# Nanobody design against a DUF4279 domain-containing protein from Cyanobacteriota

Target sequence: MDKINEIYAYFRLSGVDLDPDEITAKVGIEPTETWKTGDLIIRPKGRRVTRKFSLWKVKSKLDPLGELDPTEVLDLHVESVFEQLEPGWESLVKICRDYDALICGVVYVYTDMPAICLTKENIKKISELNAGIDIDVYARIKE

Starting nanobody, numbered sequentially along the chain: EVQLVESGGGLVQAGGSLRLSCVASGISIGFIMMAWYRQPPGNERDWVATIGRVKITYADSVKGRFTVSRDNAKNTLYLQMNSLEPEDTATYYCWDLRYEIWGQGTLVTVSS

Backbone model:
């Protein structure tokens, strides 16, 4: 079976001194993923390492393998993230003054390159969070 | 390929100062979180400081003595170390959050 492109987005808040449970309590939104500085990770071959920063993450709810319009697909994932963040927006804006905020896009390209486009409305929301944009593109490495 | 290269280590007397550099290639350091770690002889790596977009955070043991800065034009992270103590003897590493890559390290020896 031919693979299709996989695309998703997430909001990420990071900091060495960030407590994800405090973020959840202040914002009132359940994150998709969290970890704390110092959390143990067991890597392949049994090597033990620790997390070097804390993370609070909310991922888009759209299907990453969904057959969306390739000119809009990233922006729709970013919109899905912002819809989830809306109930806690004011608290989150204040918190983003103290921690590194990013809107992240992840794109696995197996077919044609999708457009990397954001609407003016989503760009404004990114700016309100004092967030950066970080897009990882993985293009046909295994072909 | 992303690389981090530390330099500026050496032998220094207690009470002295050193400035370490970490030159990055393959990434722009102005937009990512980066950190300094150190590994004392015979010990594990200890966190020293982290610089993000909005603040710099220091380990209690170095607050007031060490200062992190970066020069985006030179794509270089700095660690200014003042009032050095023998307990600061270690190999110092820079680390980047985005790719989770370590540099090769630079040795600092503080003699009494």
């Amino acid at each position: 079976m031919d693979k299709i492109n996989e695309i998703y987005a997430y909001f990420r808040l990071s900091g060495v001194d960030l407590d994800p449970d405090e973020i959840t309590a202040k914002v009132g939104i359940e994150p998709t993923e969290t970890w704390k500085t110092g959390d143990l990770i067991i890597r392949p071959k049994g090597r033990r390492v620790t997390r070097k920063f804390s993370l609070w993450k909310v991922k888009s709810k759209l299907d990453p393998l969904g057959e969306l319009d390739p000119t809009e697909v990233l922006d729709l994932h970013v919109e899905s993230v912002f819809e989830q963040l809306e109930p806690g927006w004011e608290s989150l804006v204040k918190i983003c003054r103290d921690y590194d905020a990013l809107i992240c896009g992840v794109v696995y390209v197996y077919t044609d390159m999708p457009a990397i486009c954001l609407t003016k409305e989503n760009i404004k929301k990114i700016s309100e969070l004092n967030a950066g944009i970080d897009i990882d593109v993985y293009a046909r490495i295994k072909e | 390929e992303v690389q981090l290269v530390e330099s500026g280590g050496g032998l220094v007397q207690a009470g002295g100062s050193l400035r370490l550099s970490c030159v990055a290639s393959g990434i722009s350091i102005g937009f990512i979180m980066m950190a300094w770690y150190r590994q004392p002889p015979g010990n594990e790596r200890d966190w020293v400081a982290t610089i993000g977009r909005v603040k710099i955070t220091y380990a209690d043991s170095v607050k007031g003595r060490f200062t992190v800065s970066r020069d985006n034009a030179k794509n270089t992270l700095y660690l200014q170390m003042n009032s050095l103590e023998p307990e600061d003897t270690a190999t110092y590493y820079c680390w980047d959050l985005r790719y989770e890559i370590w540099g090769q390290g630079t040795l600092v020896t503080v003699s009494s």

All structures and outcomes here are likely but unverified predictions from a structural model, not measurements.

## Step 1. Gly52→Gln, Thr57→Ser, Arg98→Thr

In the binder's CDR2, Gly52 and Thr57 graze target Asp100 and Asp17, respectively. CDR3's Arg98 forms salt bridges with target Asp134 and Asp136. Predicted binding is far weaker than for the starting design, and no reliable pose emerges. Losing the positive charge beside those aspartates may contribute.

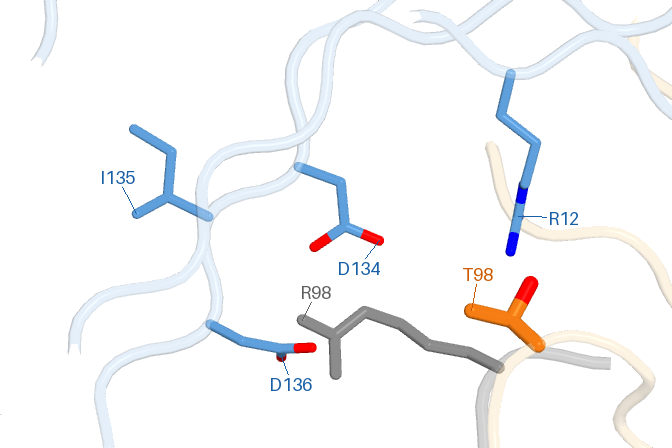
Arg98→Thr near target Asp134 and Asp136, overlaid on the earlier pose, with the old side chain gray, the new one orange and target residues blue. Throughout, dashed lines are the polar contacts of just the one model drawn; some don't hold up in repeat predictions, and the text doesn't count them.

## Step 2. Met33→Trp, Val54→Leu

Met33, in CDR1, rests against target Ser14, Gly15 and Asp100, while CDR2's Val54 lies on target Asp98 and Tyr99. The pair is predicted to be very damaging. The model cannot place this variant convincingly, perhaps because the larger side chains crowd the interface.

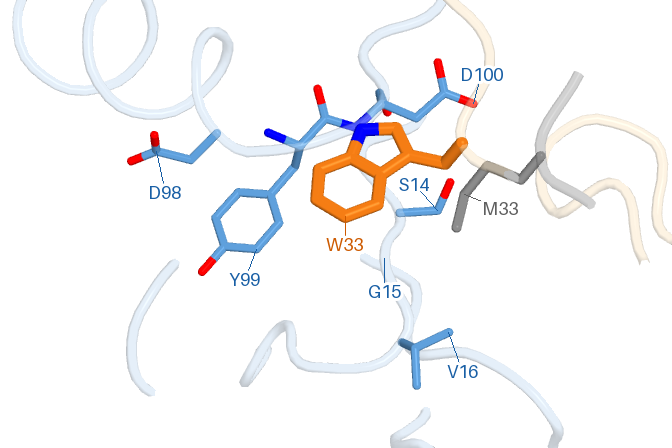
Met33→Trp beside target Ser14, Gly15 and Asp100.

## Step 3. Thr57→Ala, Leu97→Trp

Binder Thr57 only brushes target Asp17, and CDR3's Leu97 leans on target Phe53. This variant comes out far behind in the prediction, without a dependable pose. Tryptophan may be too bulky here, though its effect is not isolated.

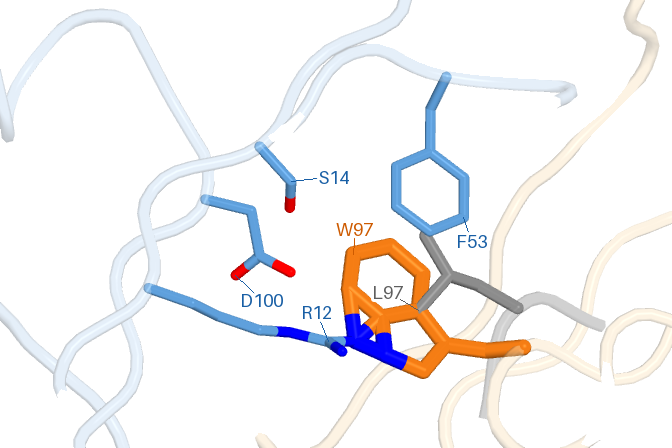
Leu97→Trp near target Phe53.

## Step 4. Trp95→Asp, Glu100→Asp

In the binder's CDR3, Trp95 covers target Lys52 and Phe53, and Glu100 pairs with target Arg43. Predicted affinity is higher, making this the best design so far.

Both new aspartates form salt bridges with target Lys52, and binder Leu97 now packs against that lysine too. Complementing its charge plausibly outweighs the lost tryptophan packing and Arg43 bridge.

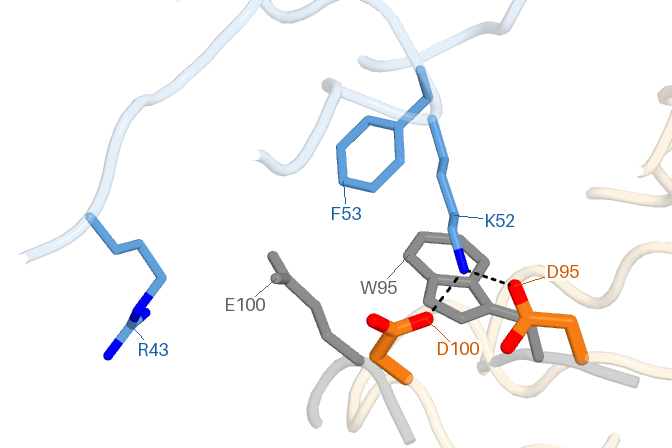
Trp95→Asp and Glu100→Asp with target Arg43, Lys52 and Phe53.

## Step 5. Gly52→Arg, Lys55→Ile, Leu97→Ser

Binder Gly52 skims target Asp100, and Leu97 contacts target Lys52 and Phe53. CDR2's Lys55 pairs with target Asp17, hydrogen-bonds to the Asp98 backbone and lies along Asp98 and Tyr99. The predicted effect is strongly negative, and the pose is uncertain. Removing both a salt-bridging charge and a hydrophobic anchor could explain this.

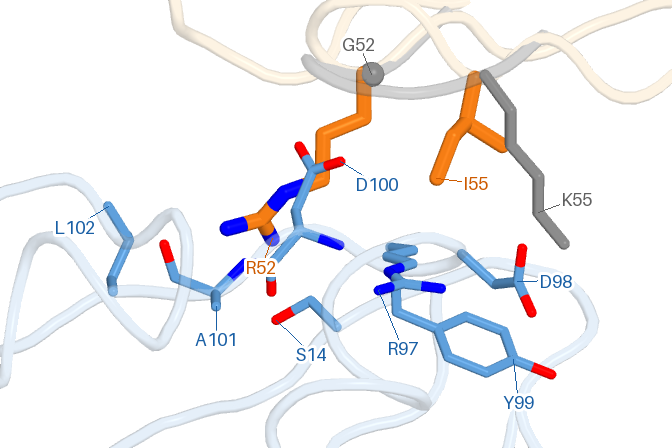
Lys55→Ile and Gly52→Arg near target Asp98, Tyr99 and Asp100, overlaid on the earlier pose.

## Step 6. Arg98→Lys

Binder Arg98 bridges target Asp134 and Asp136. The replacement is predicted to be advantageous and joins the aspartates from step 4 in the best design so far.

Lysine keeps the same salt bridges, while binder Lys55 stops packing against target Asp98. Its more compact charged tip may fit the acidic patch better, but the contacts do not explain the gain.

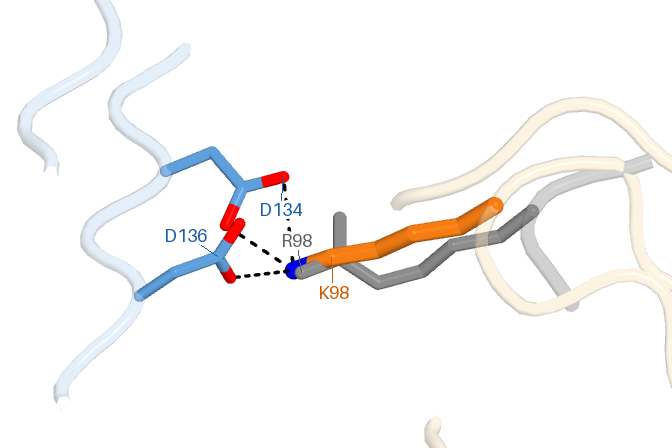
Arg98→Lys with target Asp134 and Asp136.

## Step 7. Arg53→Tyr, Lys55→Trp, Asp100→Ser

CDR2's Arg53 sits on target Asp100, makes a backbone hydrogen bond to it, and also bonds to the backbones of target Ala101 and Asn130. Binder Lys55 and Asp100 pair with target Asp17 and Lys52, respectively. Predicted binding is much weaker, with no trustworthy pose. Giving up these charge pairs is a possible cause.

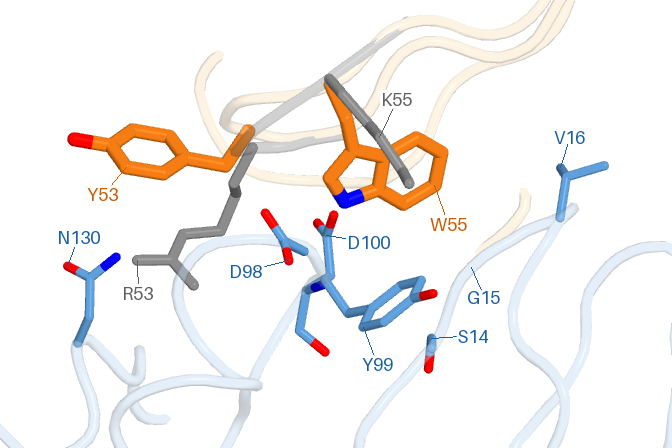
Arg53→Tyr and Lys55→Trp near target Tyr99, Asp100 and Asn130, overlaid on the earlier pose.

## Step 8. Val54→Ala, Leu97→Tyr, Asp100→Gly

Binder Val54 touches target Asp98 and Tyr99, Leu97 touches target Lys52 and Phe53, and binder Asp100 pairs with that lysine. The variant falls far behind in the prediction, and its placement is unresolved. Reduced packing, a bulky ring or the missing charge could each play a part.

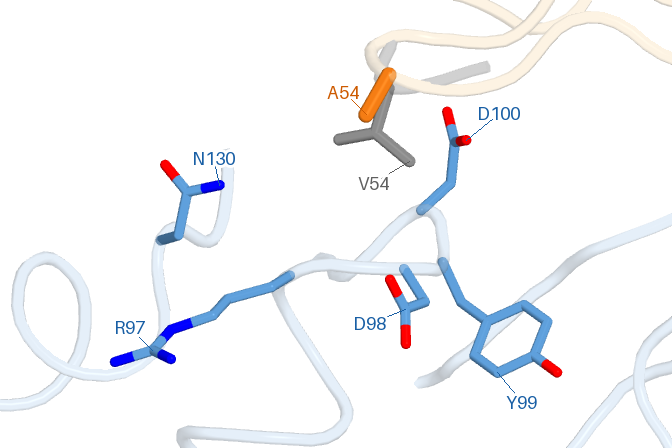
Val54→Ala near target Asp98 and Tyr99, overlaid on the earlier pose.

## Step 9. Arg53→Gln, Asp95→Ile, Asp100→Glu

Binder Arg53 engages target Asp100, Ala101 and Asn130, while binder Asp95 and Asp100 both pair with target Lys52. Predicted binding is stronger, and all three replacements carry forward.

Gln53 keeps the contacts with target Asp100 but drops the others, and binder Val54 gains a backbone hydrogen bond to that aspartate. Ile95 packs against target Lys52, while the restored Glu100 supplies both packing and a salt bridge there. This arrangement may suit lysine's long hydrocarbon stem and charged tip, though no single replacement can take the credit.

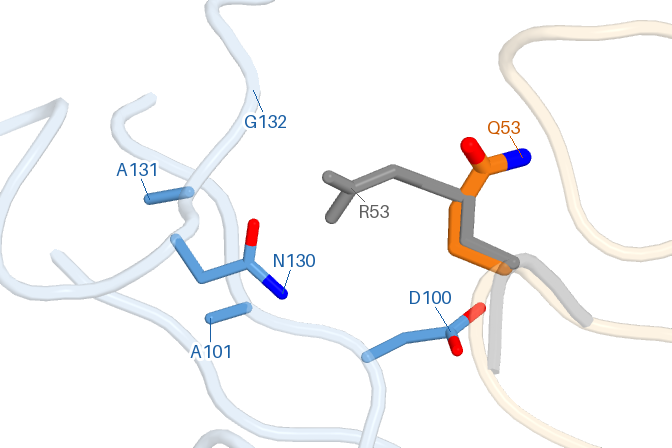
Arg53→Gln with target Asp100, Ala101 and Asn130.

## Step 10. Thr50→Tyr, Lys55→Arg, Ile95→Thr

CDR2's Thr50 rests on target Val16, Lys55 engages target Asp17, Asp98 and Tyr99, and Ile95 lies against target Lys52. Predicted affinity is much lower.

Tyr50 adds contacts with target Gly15 and Asp100, and Arg55 keeps the Asp17 bridge. However, Thr95 makes no lasting contact, and framework Tyr37 leaves target Lys52. Looser packing around the lysine may outweigh the gains.

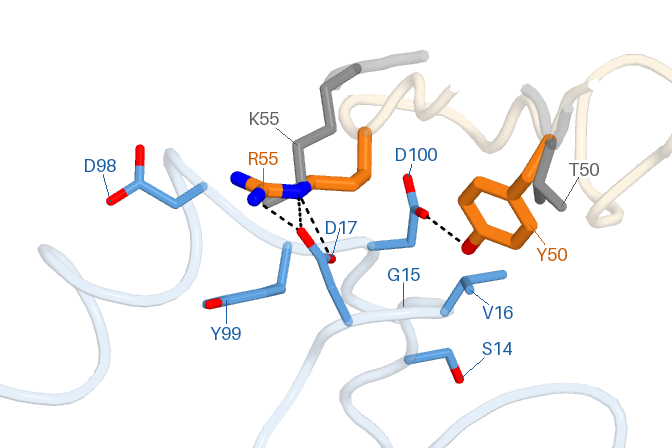
Lys55→Arg and Thr50→Tyr with target Val16, Asp17 and Asp100.

## Step 11. Gly52→Ala, Val54→Thr, Glu100→Pro

Binder Gly52 and Val54 lie along the target's Asp98–Asp100 stretch, and Glu100 holds target Lys52. Together the replacements are predicted to be severely damaging, leaving no credible pose. Proline removes the charge and may distort CDR3, but the CDR2 changes could also matter.

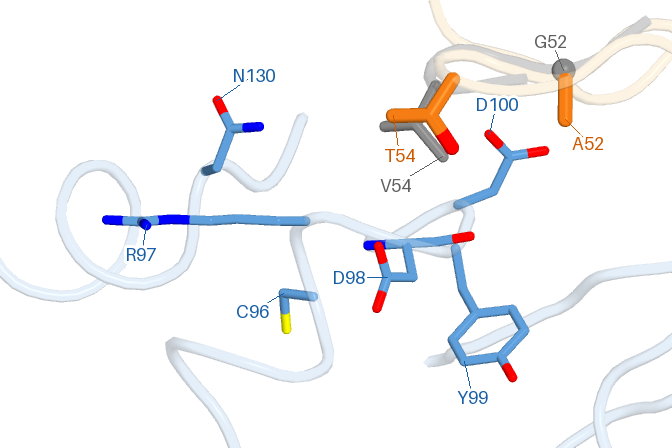
Val54→Thr and Gly52→Ala near target Asp98, Tyr99 and Asp100.

## Step 12. Gln53→Tyr, Ile95→Met

Binder Gln53 contacts target Asp100, and Ile95 contacts target Lys52. This pair comes out behind in the prediction.

Both new residues keep those contacts, but binder Glu100 switches from target Lys52 to Arg43, and binder Lys55 loses its bond to the target's Asp98 backbone. These indirect changes may account for the decline.

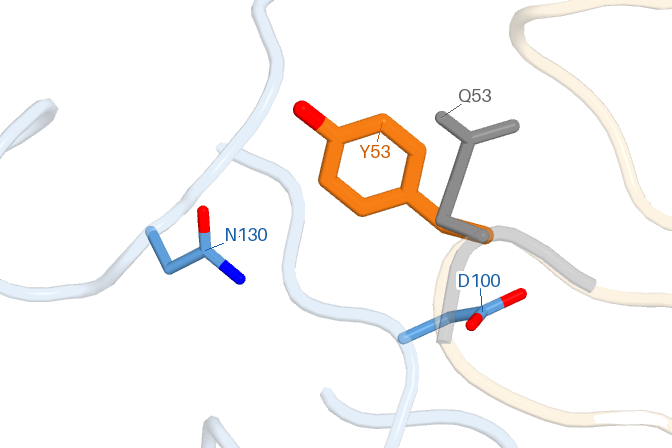
Gln53→Tyr with target Asp100 and Asn130.

## Step 13. Ile95→Pro

Binder Ile95 lies against target Lys52. The predicted effect is large and negative.

Proline has no stable contact with the target, and framework Trp102 also loses touch with the lysine. Besides removing packing, proline probably disturbs the backbone at the base of CDR3.

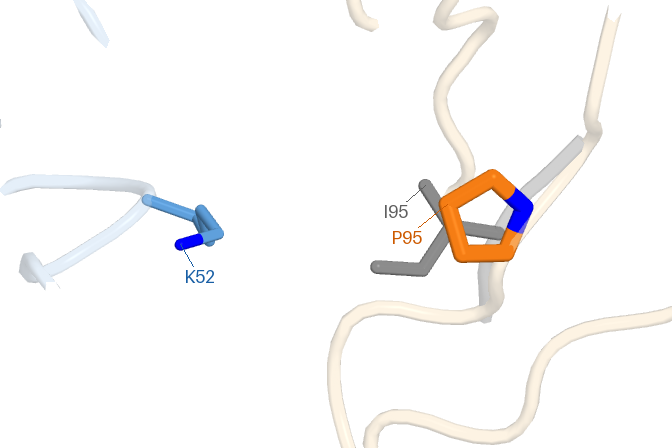
Ile95→Pro near target Lys52.

## Step 14. Thr50→Arg, Leu97→Asn

Binder Thr50 touches target Val16, and Leu97 spans target Lys52 and Phe53. Predicted binding weakens sharply.

The pose shifts. Arg50 still meets Val16, and Asn97 keeps Phe53 but trades Lys52 for hydrogen bonds to target Arg12 and Ser14. Framework Trp47 leaves Val16, and binder Lys55 leaves target Asp98 and Tyr99. The new polar bonds apparently cannot make up for the disrupted packing.

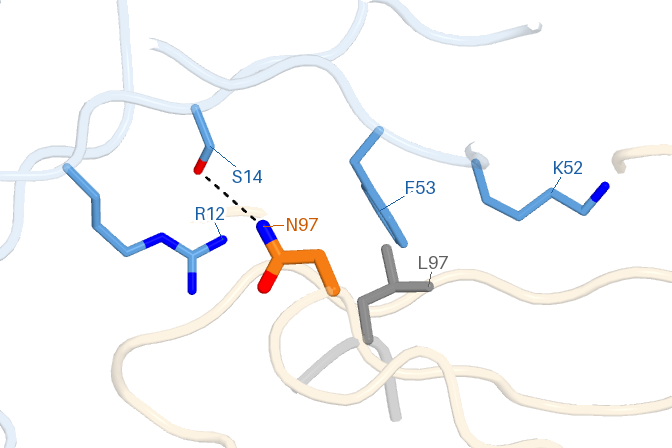
Leu97→Asn with target Arg12, Ser14, Lys52 and Phe53.

## Step 15. Gly52→Asp, Ile95→Glu, Leu97→Thr

Binder Gly52 is just within reach of target Asp100, while Ile95 and Leu97 both touch target Lys52. The prediction puts this variant far behind.

Glu95 gains a salt bridge to the lysine, but binder Thr97 and Tyr37 lose contact with it. Asp52 brings a negative charge close to target Asp100, and the backbone bonds from binder Gln53 and Val54 disappear. Repulsion is a likely contributor.

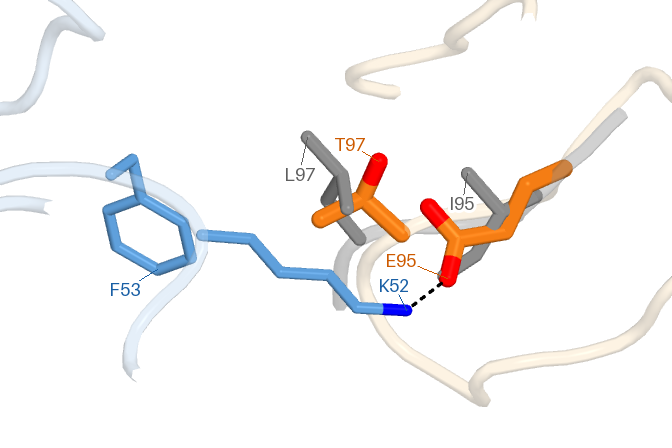
Leu97→Thr and Ile95→Glu with target Lys52 and Phe53.

## Step 16. Met33→Tyr, Gln53→Lys, Lys55→Thr

Binder Met33 now touches target Phe53 and Asp100, Gln53 meets that same aspartate, and Lys55 engages target Asp17, Asp98 and Tyr99. Predicted affinity drops steeply, and the model settles on no clear pose. Crowding at position 33 or loss of the Asp17 bridge may be responsible.

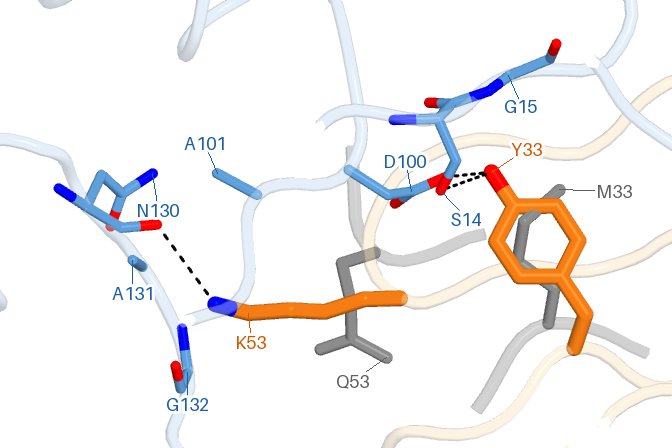
Met33→Tyr and Gln53→Lys near target Ser14, Asp100 and Asn130.

## Step 17. Met33→Glu

Binder Met33 packs against target Phe53 and Asp100. The replacement is predicted to be damaging.

Glutamate gains a hydrogen bond to target Ser14, but loses Phe53 and places its charge beside Asp100. Neutral, flexible methionine probably suits this partly aromatic, partly acidic surface better.

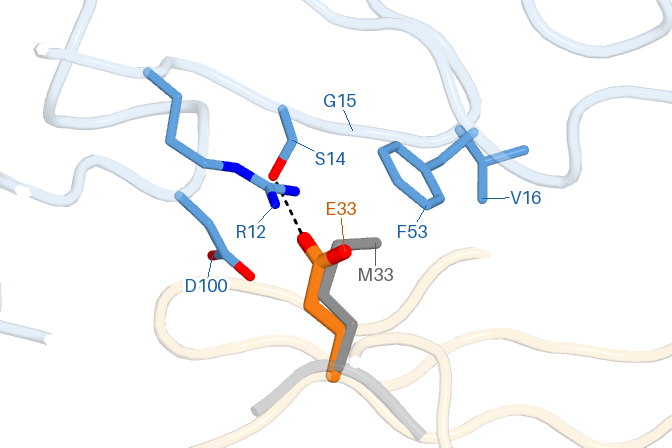
Met33→Glu with target Ser14, Phe53 and Asp100.

## Step 18. Gly52→Gln, Val54→Ile

Binder Gly52 grazes target Asp100, and Val54 lies on target Asp98 and Tyr99, with a backbone bond to Asp100. Predicted binding is far weaker, and no firm pose is found. Added bulk may keep CDR2 from approaching the target backbone.

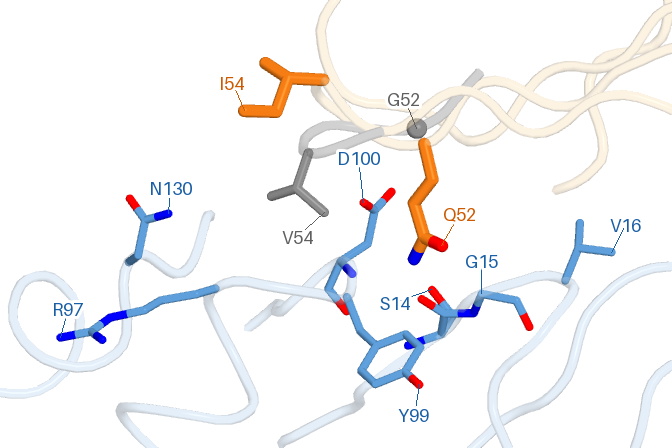
Val54→Ile and Gly52→Gln near target Tyr99 and Asp100, overlaid on the earlier pose.

## The best design

The design from step 9 is the best overall. It carries Arg53→Gln, Trp95→Ile and Arg98→Lys, with Glu100 back as it began. Its predicted binding is far stronger than the starting design's, and its interface is modelled with confidence.

Final sequence: EVQLVESGGGLVQAGGSLRLSCVASGISIGFIMMAWYRQPPGNERDWVATIGQVKITYADSVKGRFTVSRDNAKNTLYLQMNSLEPEDTATYYCIDLKYEIWGQGTLVTVSS

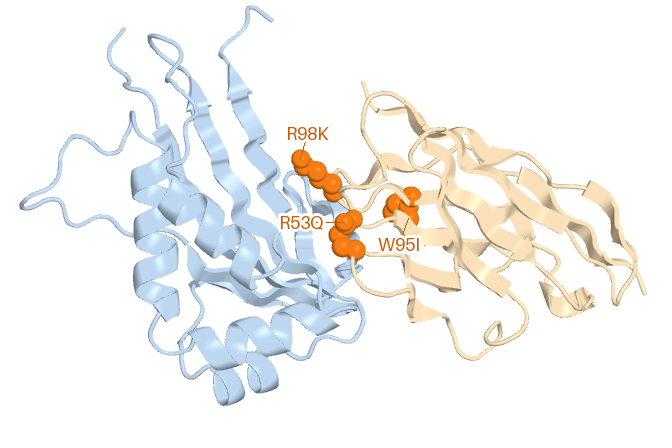
The final complex, with the target pale blue, the binder pale orange and side chains that differ from the start as orange spheres.

## What this target wants

The predictions favor surrounding target Lys52 with packing from binder Tyr37, Ile95, Leu97 and Trp102, and meeting its charge with Glu100. Binder Leu97 and Met33 also cover target Phe53, while Trp47 and Thr50 cover target Val16.

The target's acidic sites favor lysines, at binder position 98 for Asp134 and Asp136 and at position 55 for Asp17. Along target Asp98–Asp100, the preferred CDR2 has Gly52, Gln53 and Val54, which allow close packing and backbone hydrogen bonds.

The clearest things to avoid are proline at binder position 95 and negative charge next to target Asp100. Aromatic rings at binder position 33, and any replacement of Gly52, Val54, Lys55 or Leu97, also fare poorly in the predictions, but these appear only in combinations, so their individual costs remain uncertain.